# Design review: a minibinder against ribosomal protein uL14c

The target is uL14c, a protein of the large ribosomal subunit, from Gnetum parvifolium.

Target sequence: MIQSQTFLNIADNSGARKIMCIRVVGTTYQKYAYIGDIIIAIIKEVVPNTKMEKSEIVRAVVIRTSKEFQRDDGMRIRSDDNAAIIIDQKGNPKGTRVFGPVLQELRQWNFTKIISLAPEVL

Starting minibinder, 93 residues: HIRRVIFYMSEKYFREFVEKLGGKIDLRQFVKGPVELRLFVNENGIGVIEVEMETDNVQDSFNVAGYLIDLMEEVLGIKFDDDELSDIKLELQ

This is the structural model for those sequences.
């Protein structure tokens, strides 16, 4: 489950490699983040020679989670990792490439640019 | 356990935040034990906002951090996804 203190891999080429969740953006009492939720996080690990720095505060959207969820047709989906994409306030990715699959549910959450950058949509 | 939530920022953001804050910080909603708020500009000219708390619950640190992030966005009129926000850093100890 993704919540405060949860580490996530960054699945884009923004310059960050790992982030740690500070809080979930949403209702005051939302404790857990699911696919398509936005989190506030700090950068824990960066790619060398990038603009990104450790301890920098970022927004990210969750694109994969190890916590299974159920689609309307009864299919249950989960990933081997927790992954996120760094975004600006409008929901646009900061990177130009997304690594690994994303879920089609992101389309209904207004993250169509992330879907367009992904190699595979499930 | 002694836990710290520390923000580092430009002196400009620090002075604007302190000036506009007007006593609006309420840490008691998050921390039941001893808590200290320190506001200063360090020897390198960097603004520092530090909350030191005595707590056995690490979640208190994350609640305080999230609260202060929201307050900074509100008071400074900024969003932490802009290039200017790369000048504000957060450490949890």
């Amino acid at each position: 489950m993704i919540q405060s203190q949860t580490f996530l891999n960054i699945a884009d080429n923004s310059g960050a490699r790992k982030i740690m969740c500070i809080r979930v953006v949403g209702t005051t009492y939302q404790k857990y983040a699911y696919i398509g939720d936005i989190i506030i996080a700090i950068i824990k690990e960066v790619v060398p020679n990038t603009k990104m720095e450790k301890s920098e505060i970022v927004r990210a959207v969750v694109i994969r989670t190890s916590k299974e969820f159920q689609r309307d047709d009864g299919m249950r989906i989960r990933s081997d990792d927790n992954a996120a994409i760094i975004i600006d306030q409008k929901g646009n990715p900061k990177g130009t490439r997304v690594f690994g699959p994303v879920l089609q549910e992101l389309r209904q959450w207004n993250f169509t640019k992330i879907i367009s950058l992904a190699p595979e949509v499930l | 356990h002694i836990r710290r939530v520390i923000f580092y920022m430009s002196e400009k953001y620090f002075r604007e935040f302190v000036e506009k804050l007007g006593g609006k910080i309420d840490l008691r909603q998050f921390v039941k034990g001893p808590v200290e708020l320190r506001l200063f500009v360090n020897e390198n000219g960097i603004g520092v906002i530090e909350v030191e708390m005595e707590t056995d619950n690490v979640q208190d640190s994350f609640n305080v951090a999230g609260y202060l992030i929201d307050l900074m966005e509100e008071v400074l009129g900024i969003k932490f996804d802009d290039d200017e926000l790369s000048d504000i850093k957060l450490e949890l100890q």

The site lies mostly on strands. The target's Met20, Ile22, Ile40, Ile42 and Ile57 form a hydrophobic surface, accompanied by polar and charged residues including Ser4, Gln5, Arg23, Glu53, Ser55, Arg59, Gln89 and Lys94. The starting binder meets it mainly with helix 2 and strand 4, along with the loop between them and Phe7 of strand 1.

All structures and mutation effects here are inferred from computational predictions, not measured.

## 1. Phe80Asp

Mutant Phe80Asp shows slightly enhanced predicted binding over the starting design. The binder's loop residue Phe80 rests against target Ile57, whereas Asp80 has no stable partner. Binder Leu85 and Ile88 now cover Ile57, while Lys79 and Asp81 give up some contacts around target Asp88 and Gln89. The aliphatic side chains may suit Ile57 a little better than the ring does. This mutant becomes the incumbent, the best design so far and the base for further mutations.

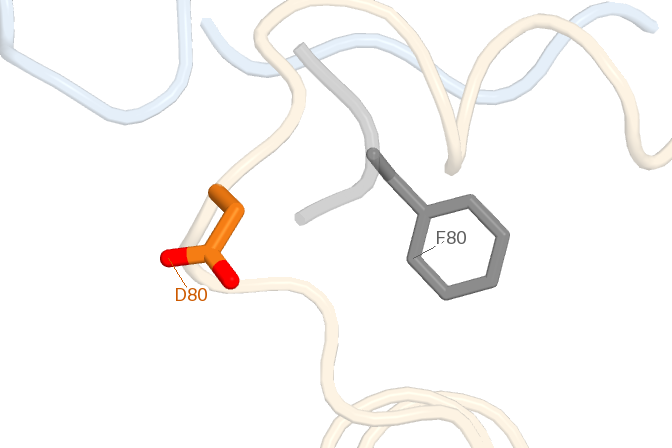
Phe80Asp, with the old binder laid onto the new pose, the old side chain gray and the new one orange; target residues, otherwise blue, are too distant to be drawn. In every panel, a dashed line is a polar contact in that particular model; the description keeps to bonds found in a majority of the models.

## 2. Phe62Met

The thing to know about Phe62Met is that it is predicted to weaken the interaction with the target. On binder helix 2, both side chains lie against target Ser4, Gln5, Met20 and Ile22. Since the partners are unchanged, a broad, rigid ring probably fills this patch better than a flexible thioether. New contacts elsewhere, including a hydrogen bond from binder Gln59 to target Gln5, do not compensate. Phe62 stays.

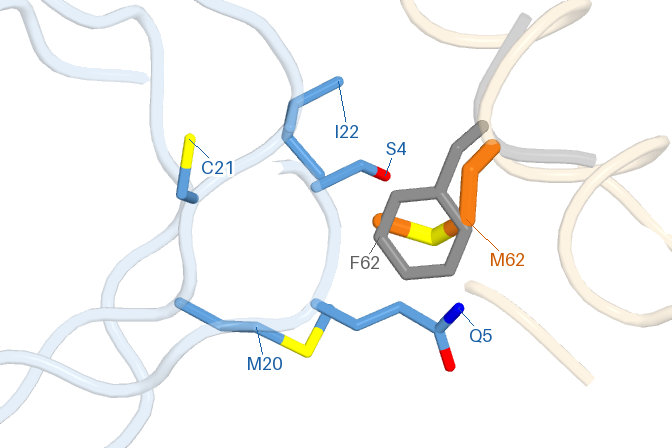
Phe62Met beside target Ser4, Gln5, Met20, Cys21 and Ile22.

## 3. Ile88Asn + Lys89Trp

For Ile88Asn + Lys89Trp, predicted binding is far lower. In the incumbent's strand 4, Ile88 leans on target Ile57, while Lys89 lies along target Glu53, Ser55 and Glu56 and forms a salt bridge with Glu53. The mutant cannot be placed reliably on the target, so its contacts are unknown. Removing a hydrophobic contact and a charge pair together is a plausible cause, but their shares cannot be separated. Both mutations are dropped.

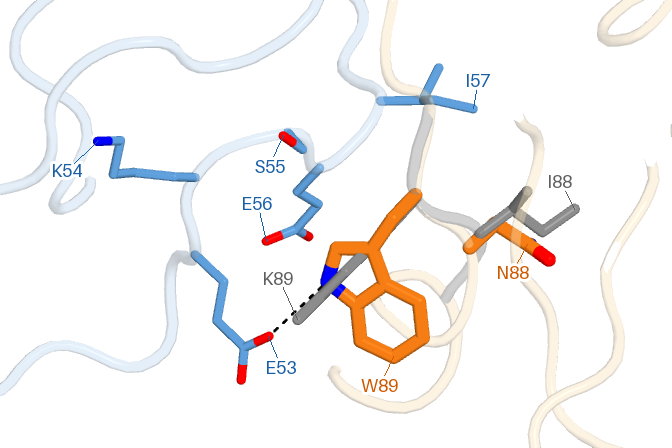
Ile88Asn + Lys89Trp with target residues Glu53 through Ile57.

## 4. Leu85Gln

The Leu85Gln variant is expected to bind about as well as the incumbent. Leu85, in the binder's loop, touches target Ile57; glutamine instead meets target Val58 and Lys94 and hydrogen-bonds to the backbone of target Ile87. Binder Lys79 takes up contact with Ile57 as binder Ile88 loses it, and the salt bridge from binder Glu73 to target Arg59 disappears. Gains and losses appear to cancel, and Leu85 is retained.

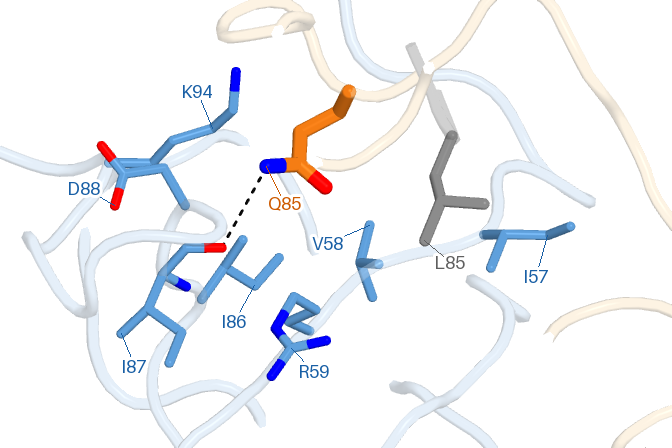
Leu85Gln, with the old binder laid onto the new pose, among target residues including Ile57, Val58, Ile87 and Lys94.

## 5. Lys89His

If the binder undergoes Lys89His, its complex is predicted to form about as readily. On strand 4, histidine replaces the salt bridge to target Glu53 with a hydrogen bond and stays against target Ser55 and Glu56. Binder Ser86 also gains a hydrogen bond to Glu56, and binder Asp81 a salt bridge to target Lys90. A polar partner for Glu53 seems sufficient here, but the incumbent keeps Lys89.

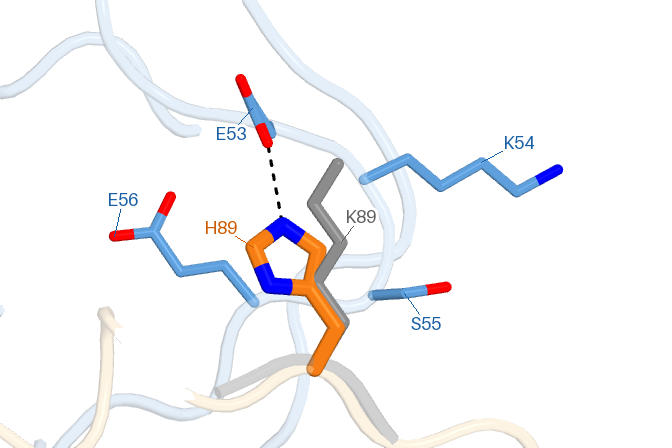
Lys89His beside target Glu53, Lys54, Ser55 and Glu56.

## 6. Glu19Lys

Mutant Glu19Lys shows slightly diminished binding in the prediction. Neither residue at this helix 1 position holds a contact with the target. Elsewhere, binder Lys79 settles against target Gln89 and close to the like-charged target Arg59. That repulsion might explain the small loss, though any link to the mutation is indirect. Glu19 stays.

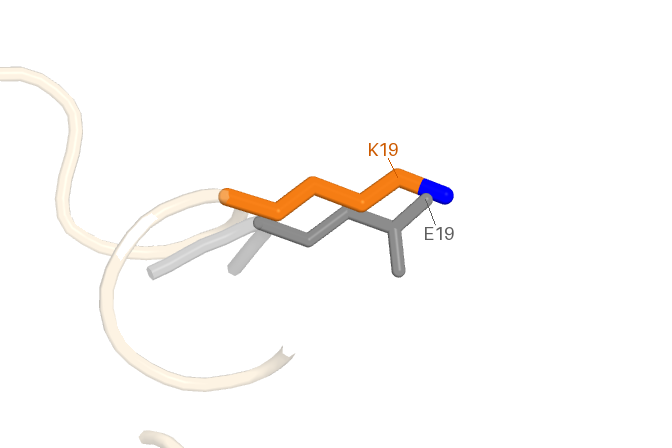
Glu19Lys, with no target residue near enough to be drawn.

## 7. Glu73Asp

The thing to know about Glu73Asp is that it leaves the modelled interaction essentially alone. The shorter acid on helix 2 preserves the salt bridge with target Arg59, suggesting that charge matters more than reach. A new backbone hydrogen bond between binder Ile88 and target Ile57 brings no clear net benefit, and the incumbent stands.

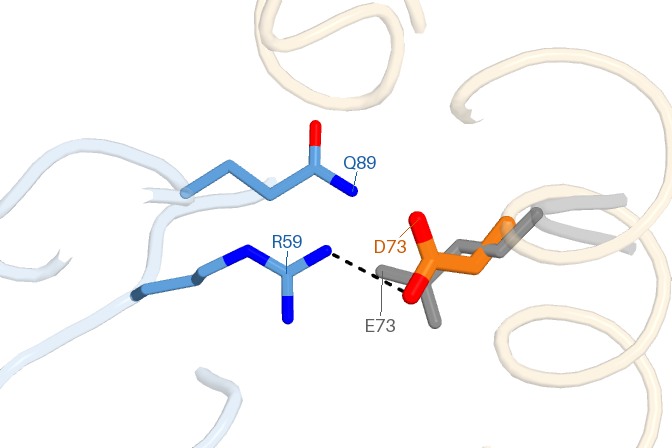
Glu73Asp beside target Arg59 and Gln89.

## 8. Ile78Thr + Leu90Thr

For Ile78Thr + Leu90Thr, computed binding is lower. Ile78, on helix 2, only grazes target Gln89, and threonine there makes no lasting contact. Leu90, on strand 4, sits among target Ile22, Ile42 and Ile57. Thr90 keeps its backbone hydrogen bond with target Ser55 but no longer reaches Ile22, which binder Leu92 picks up. Binder Phe7 and Ile88 also leave Ile57. Poorer hydrophobic packing around position 90 is the likelier cause, although the pair does not isolate it. Neither mutation is kept.

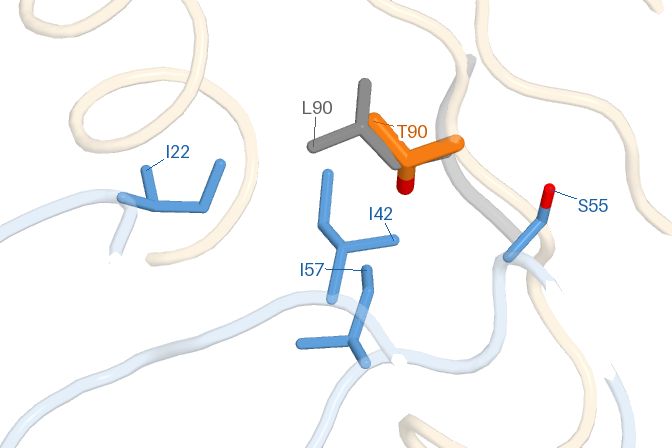
Leu90Thr beside target Ile22, Ile42, Ser55 and Ile57.

## 9. Ile78Asp

The Ile78Asp variant is predicted to bind about as avidly as the incumbent. Where isoleucine brushes target Gln89, aspartate hydrogen-bonds to it through both side chain and backbone, and forms a salt bridge with target Arg59. However, binder Leu85 and Ile88 come off target Ile57. The polar gains may simply pay for the lost packing, and Ile78 remains.

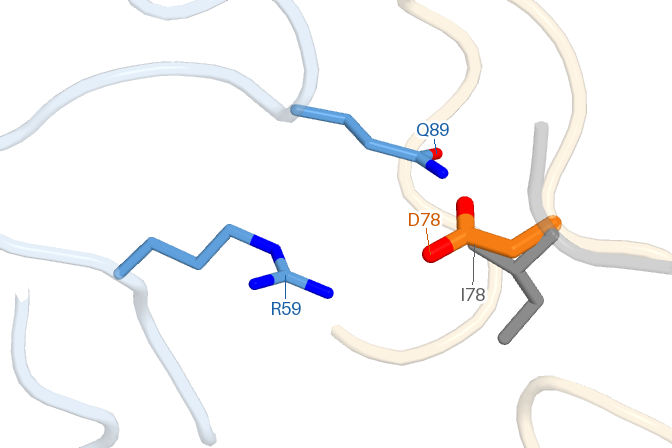
Ile78Asp beside target Arg59 and Gln89.

## 10. Lys89His + Leu92Ile

If the binder undergoes Lys89His + Leu92Ile, its complex is expected to form less readily. His89 again trades the salt bridge with target Glu53 for a hydrogen bond. Further along strand 4, Leu92 lightly touches target Met20 and Ile22, while Ile92 skims only Ile22. Because Lys89His alone is neutral, the loss points to Leu92Ile or to the combination. A beta-branched side chain may fit less well, though such faint contacts explain little. The pair is discarded.

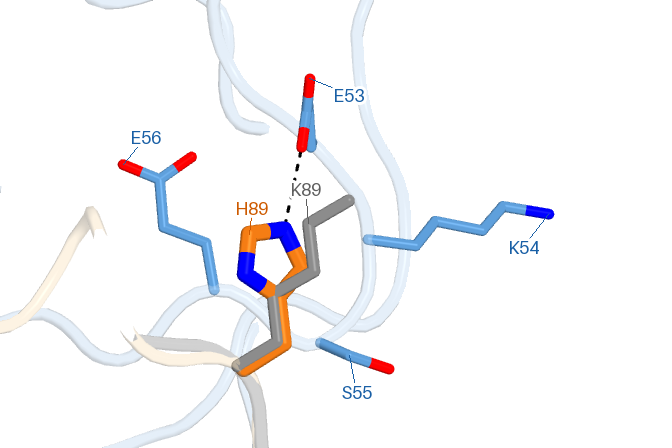
The Lys89His mutation of this pair, with target residues Glu53 through Glu56.

## 11. Ile78Asp + Lys79Leu

In mutant Ile78Asp + Lys79Leu, predicted binding is preserved. Position 78 loses its marginal contact with target Gln89, and its helix 2 neighbour at 79 has no consistent partner as either lysine or leucine. Binder Glu84 hydrogen-bonds to Gln89 instead. The contacts Asp78 makes as a single mutation vanish without apparent cost, suggesting that they are dispensable. The incumbent is unchanged.

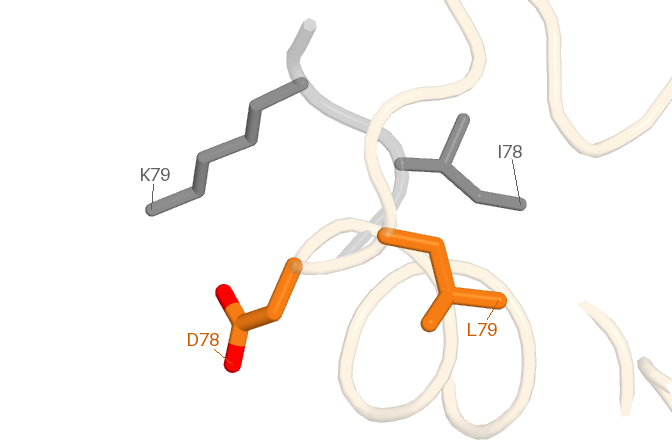
Ile78Asp + Lys79Leu, with the old binder laid onto the new pose and no target residue close enough to show.

## 12. Val41Ile + Asp83Phe

The thing to know about Val41Ile + Asp83Phe is that it strengthens the predicted interaction. Position 41, on binder strand 2, has no persistent target contact before or after. In the loop, Asp83 just reaches target Lys94, and Phe83 just reaches target Gln89. Binder Ile88 gains a backbone hydrogen bond with target Ile57, but that bond also appears with the neutral Glu73Asp, so the contacts do not fully explain the gain. Both mutations enter the new incumbent.

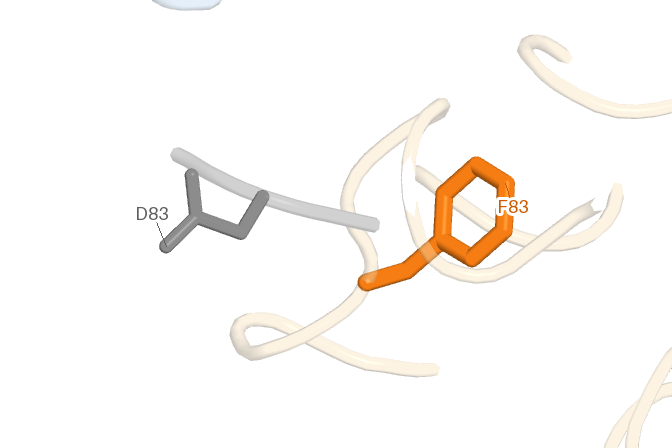
Asp83Phe, with the old binder laid onto the new pose and no target residue within drawing range.

## 13. Asp80Phe + Ser86Thr

For Asp80Phe + Ser86Thr, modelled binding is far lower. In the incumbent's loop, Asp80 does not engage the target, and Ser86 shares a backbone hydrogen bond with target Ile57. The mutant yields no trustworthy bound arrangement. The restored Phe80 might compete with the residues now covering Ile57, but it carries only a slight penalty in the starting design, and this pair does not isolate it. The mutant is set aside.

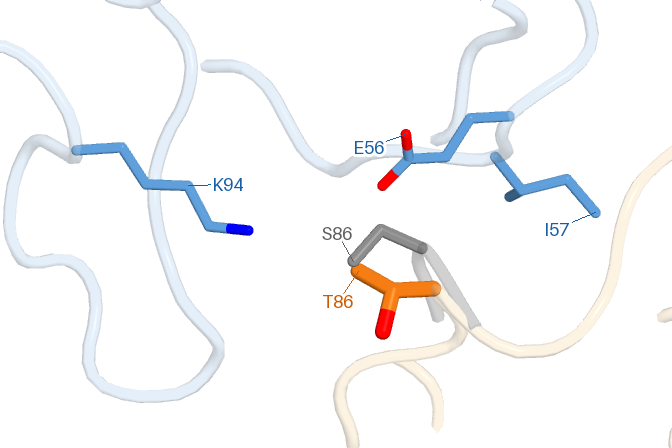
Ser86Thr with target Glu56, Ile57 and Lys94.

## 14. Leu21Glu + Ser86Thr

The Leu21Glu + Ser86Thr variant is expected to bind more avidly than the incumbent. Position 21, on helix 1, makes no regular target contact in either form, and Thr86 keeps serine's backbone hydrogen bond with target Ile57. The contacts leave the gain unexplained. Threonine may favor an extended backbone, or glutamate may act through the binder's fold or charge. Thr86 is evidently tolerated here, which implicates Phe80 or its combination with Thr86 in the previous loss. Leu21Glu and Ser86Thr are both carried forward.

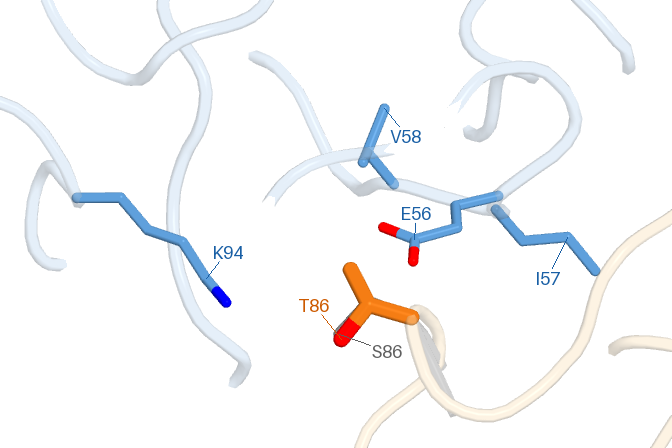
Ser86Thr with target Glu56, Ile57, Val58 and Lys94.

## 15. Phe7Trp + Gly66Glu

If the binder undergoes Phe7Trp + Gly66Glu, its complex is predicted to form far less readily. Phe7, on strand 1, rests on target Ile57, and Gly66, on helix 2, makes glancing contact with target Ile22 and Arg23. No dependable pose emerges for the mutant. Both mutations add bulk, and glutamate adds charge near a hydrophobic surface, so crowding or charge burial could be responsible. Neither is adopted.

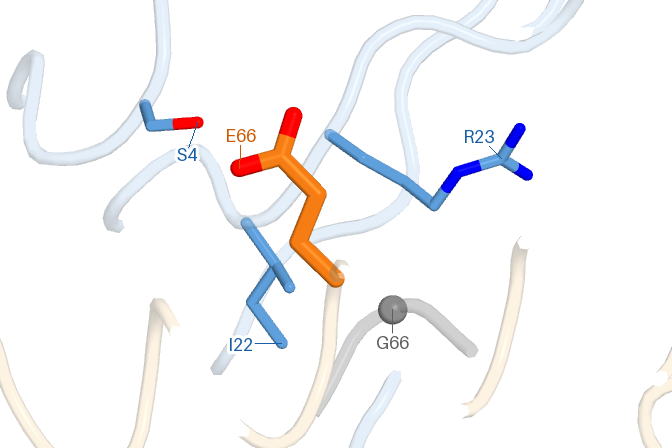
Gly66Glu with target Ser4, Ile22 and Arg23.

## The resulting design

The best design is mutant 14, which differs from the start by Leu21Glu + Val41Ile + Phe80Asp + Asp83Phe + Ser86Thr. Its predicted binding is far better than the starting design's, with moderate confidence in the modelled interface.

Final sequence: HIRRVIFYMSEKYFREFVEKEGGKIDLRQFVKGPVELRLFINENGIGVIEVEMETDNVQDSFNVAGYLIDLMEEVLGIKDDDFELTDIKLELQ

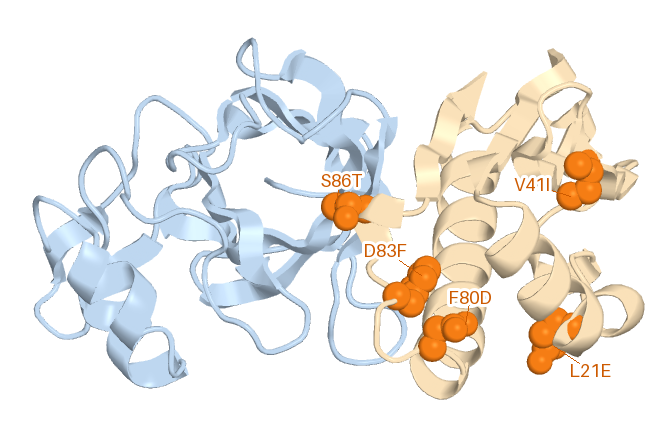
The final complex, with the target pale blue, the binder pale orange and the side chains that differ from the start as orange spheres.

## What this target wants

The predictions favor hydrophobic cover for the target's isoleucines. Binder Phe7, Ile69, Leu85, Ile88 and Leu90 converge on target Ile57, with Ile69 also reaching target Ile40 and Leu90 reaching target Ile22 and Ile42. At binder position 62, an aromatic ring is preferred to methionine against target Met20 and Ile22. Alongside this packing, binder Thr86 and Ile88 pair their backbones with target Ile57, and Leu90 pairs with target Ser55.

Around that centre, the favored design supplies complementary polar groups: binder Gln59 for target Ser4, acids at 70, 73 and 84 for target Arg23, Arg59 and Lys94, and Lys89 for target Glu53. Aspartate serves about as well at binder position 73, as does histidine at 89, while extra polar contacts from 78 or 85 bring no net gain.

The predictions argue against phenylalanine at binder position 80, where aspartate does better. With less certainty, because the evidence comes from paired mutations, they also disfavor polar residues at 88 and 90, isoleucine at 92, and bulkier side chains at 7, 66 and 89. The improvements all include a change in the loop between helix 2 and strand 4, making it the most promising region to vary while the hydrophobic centre is kept intact.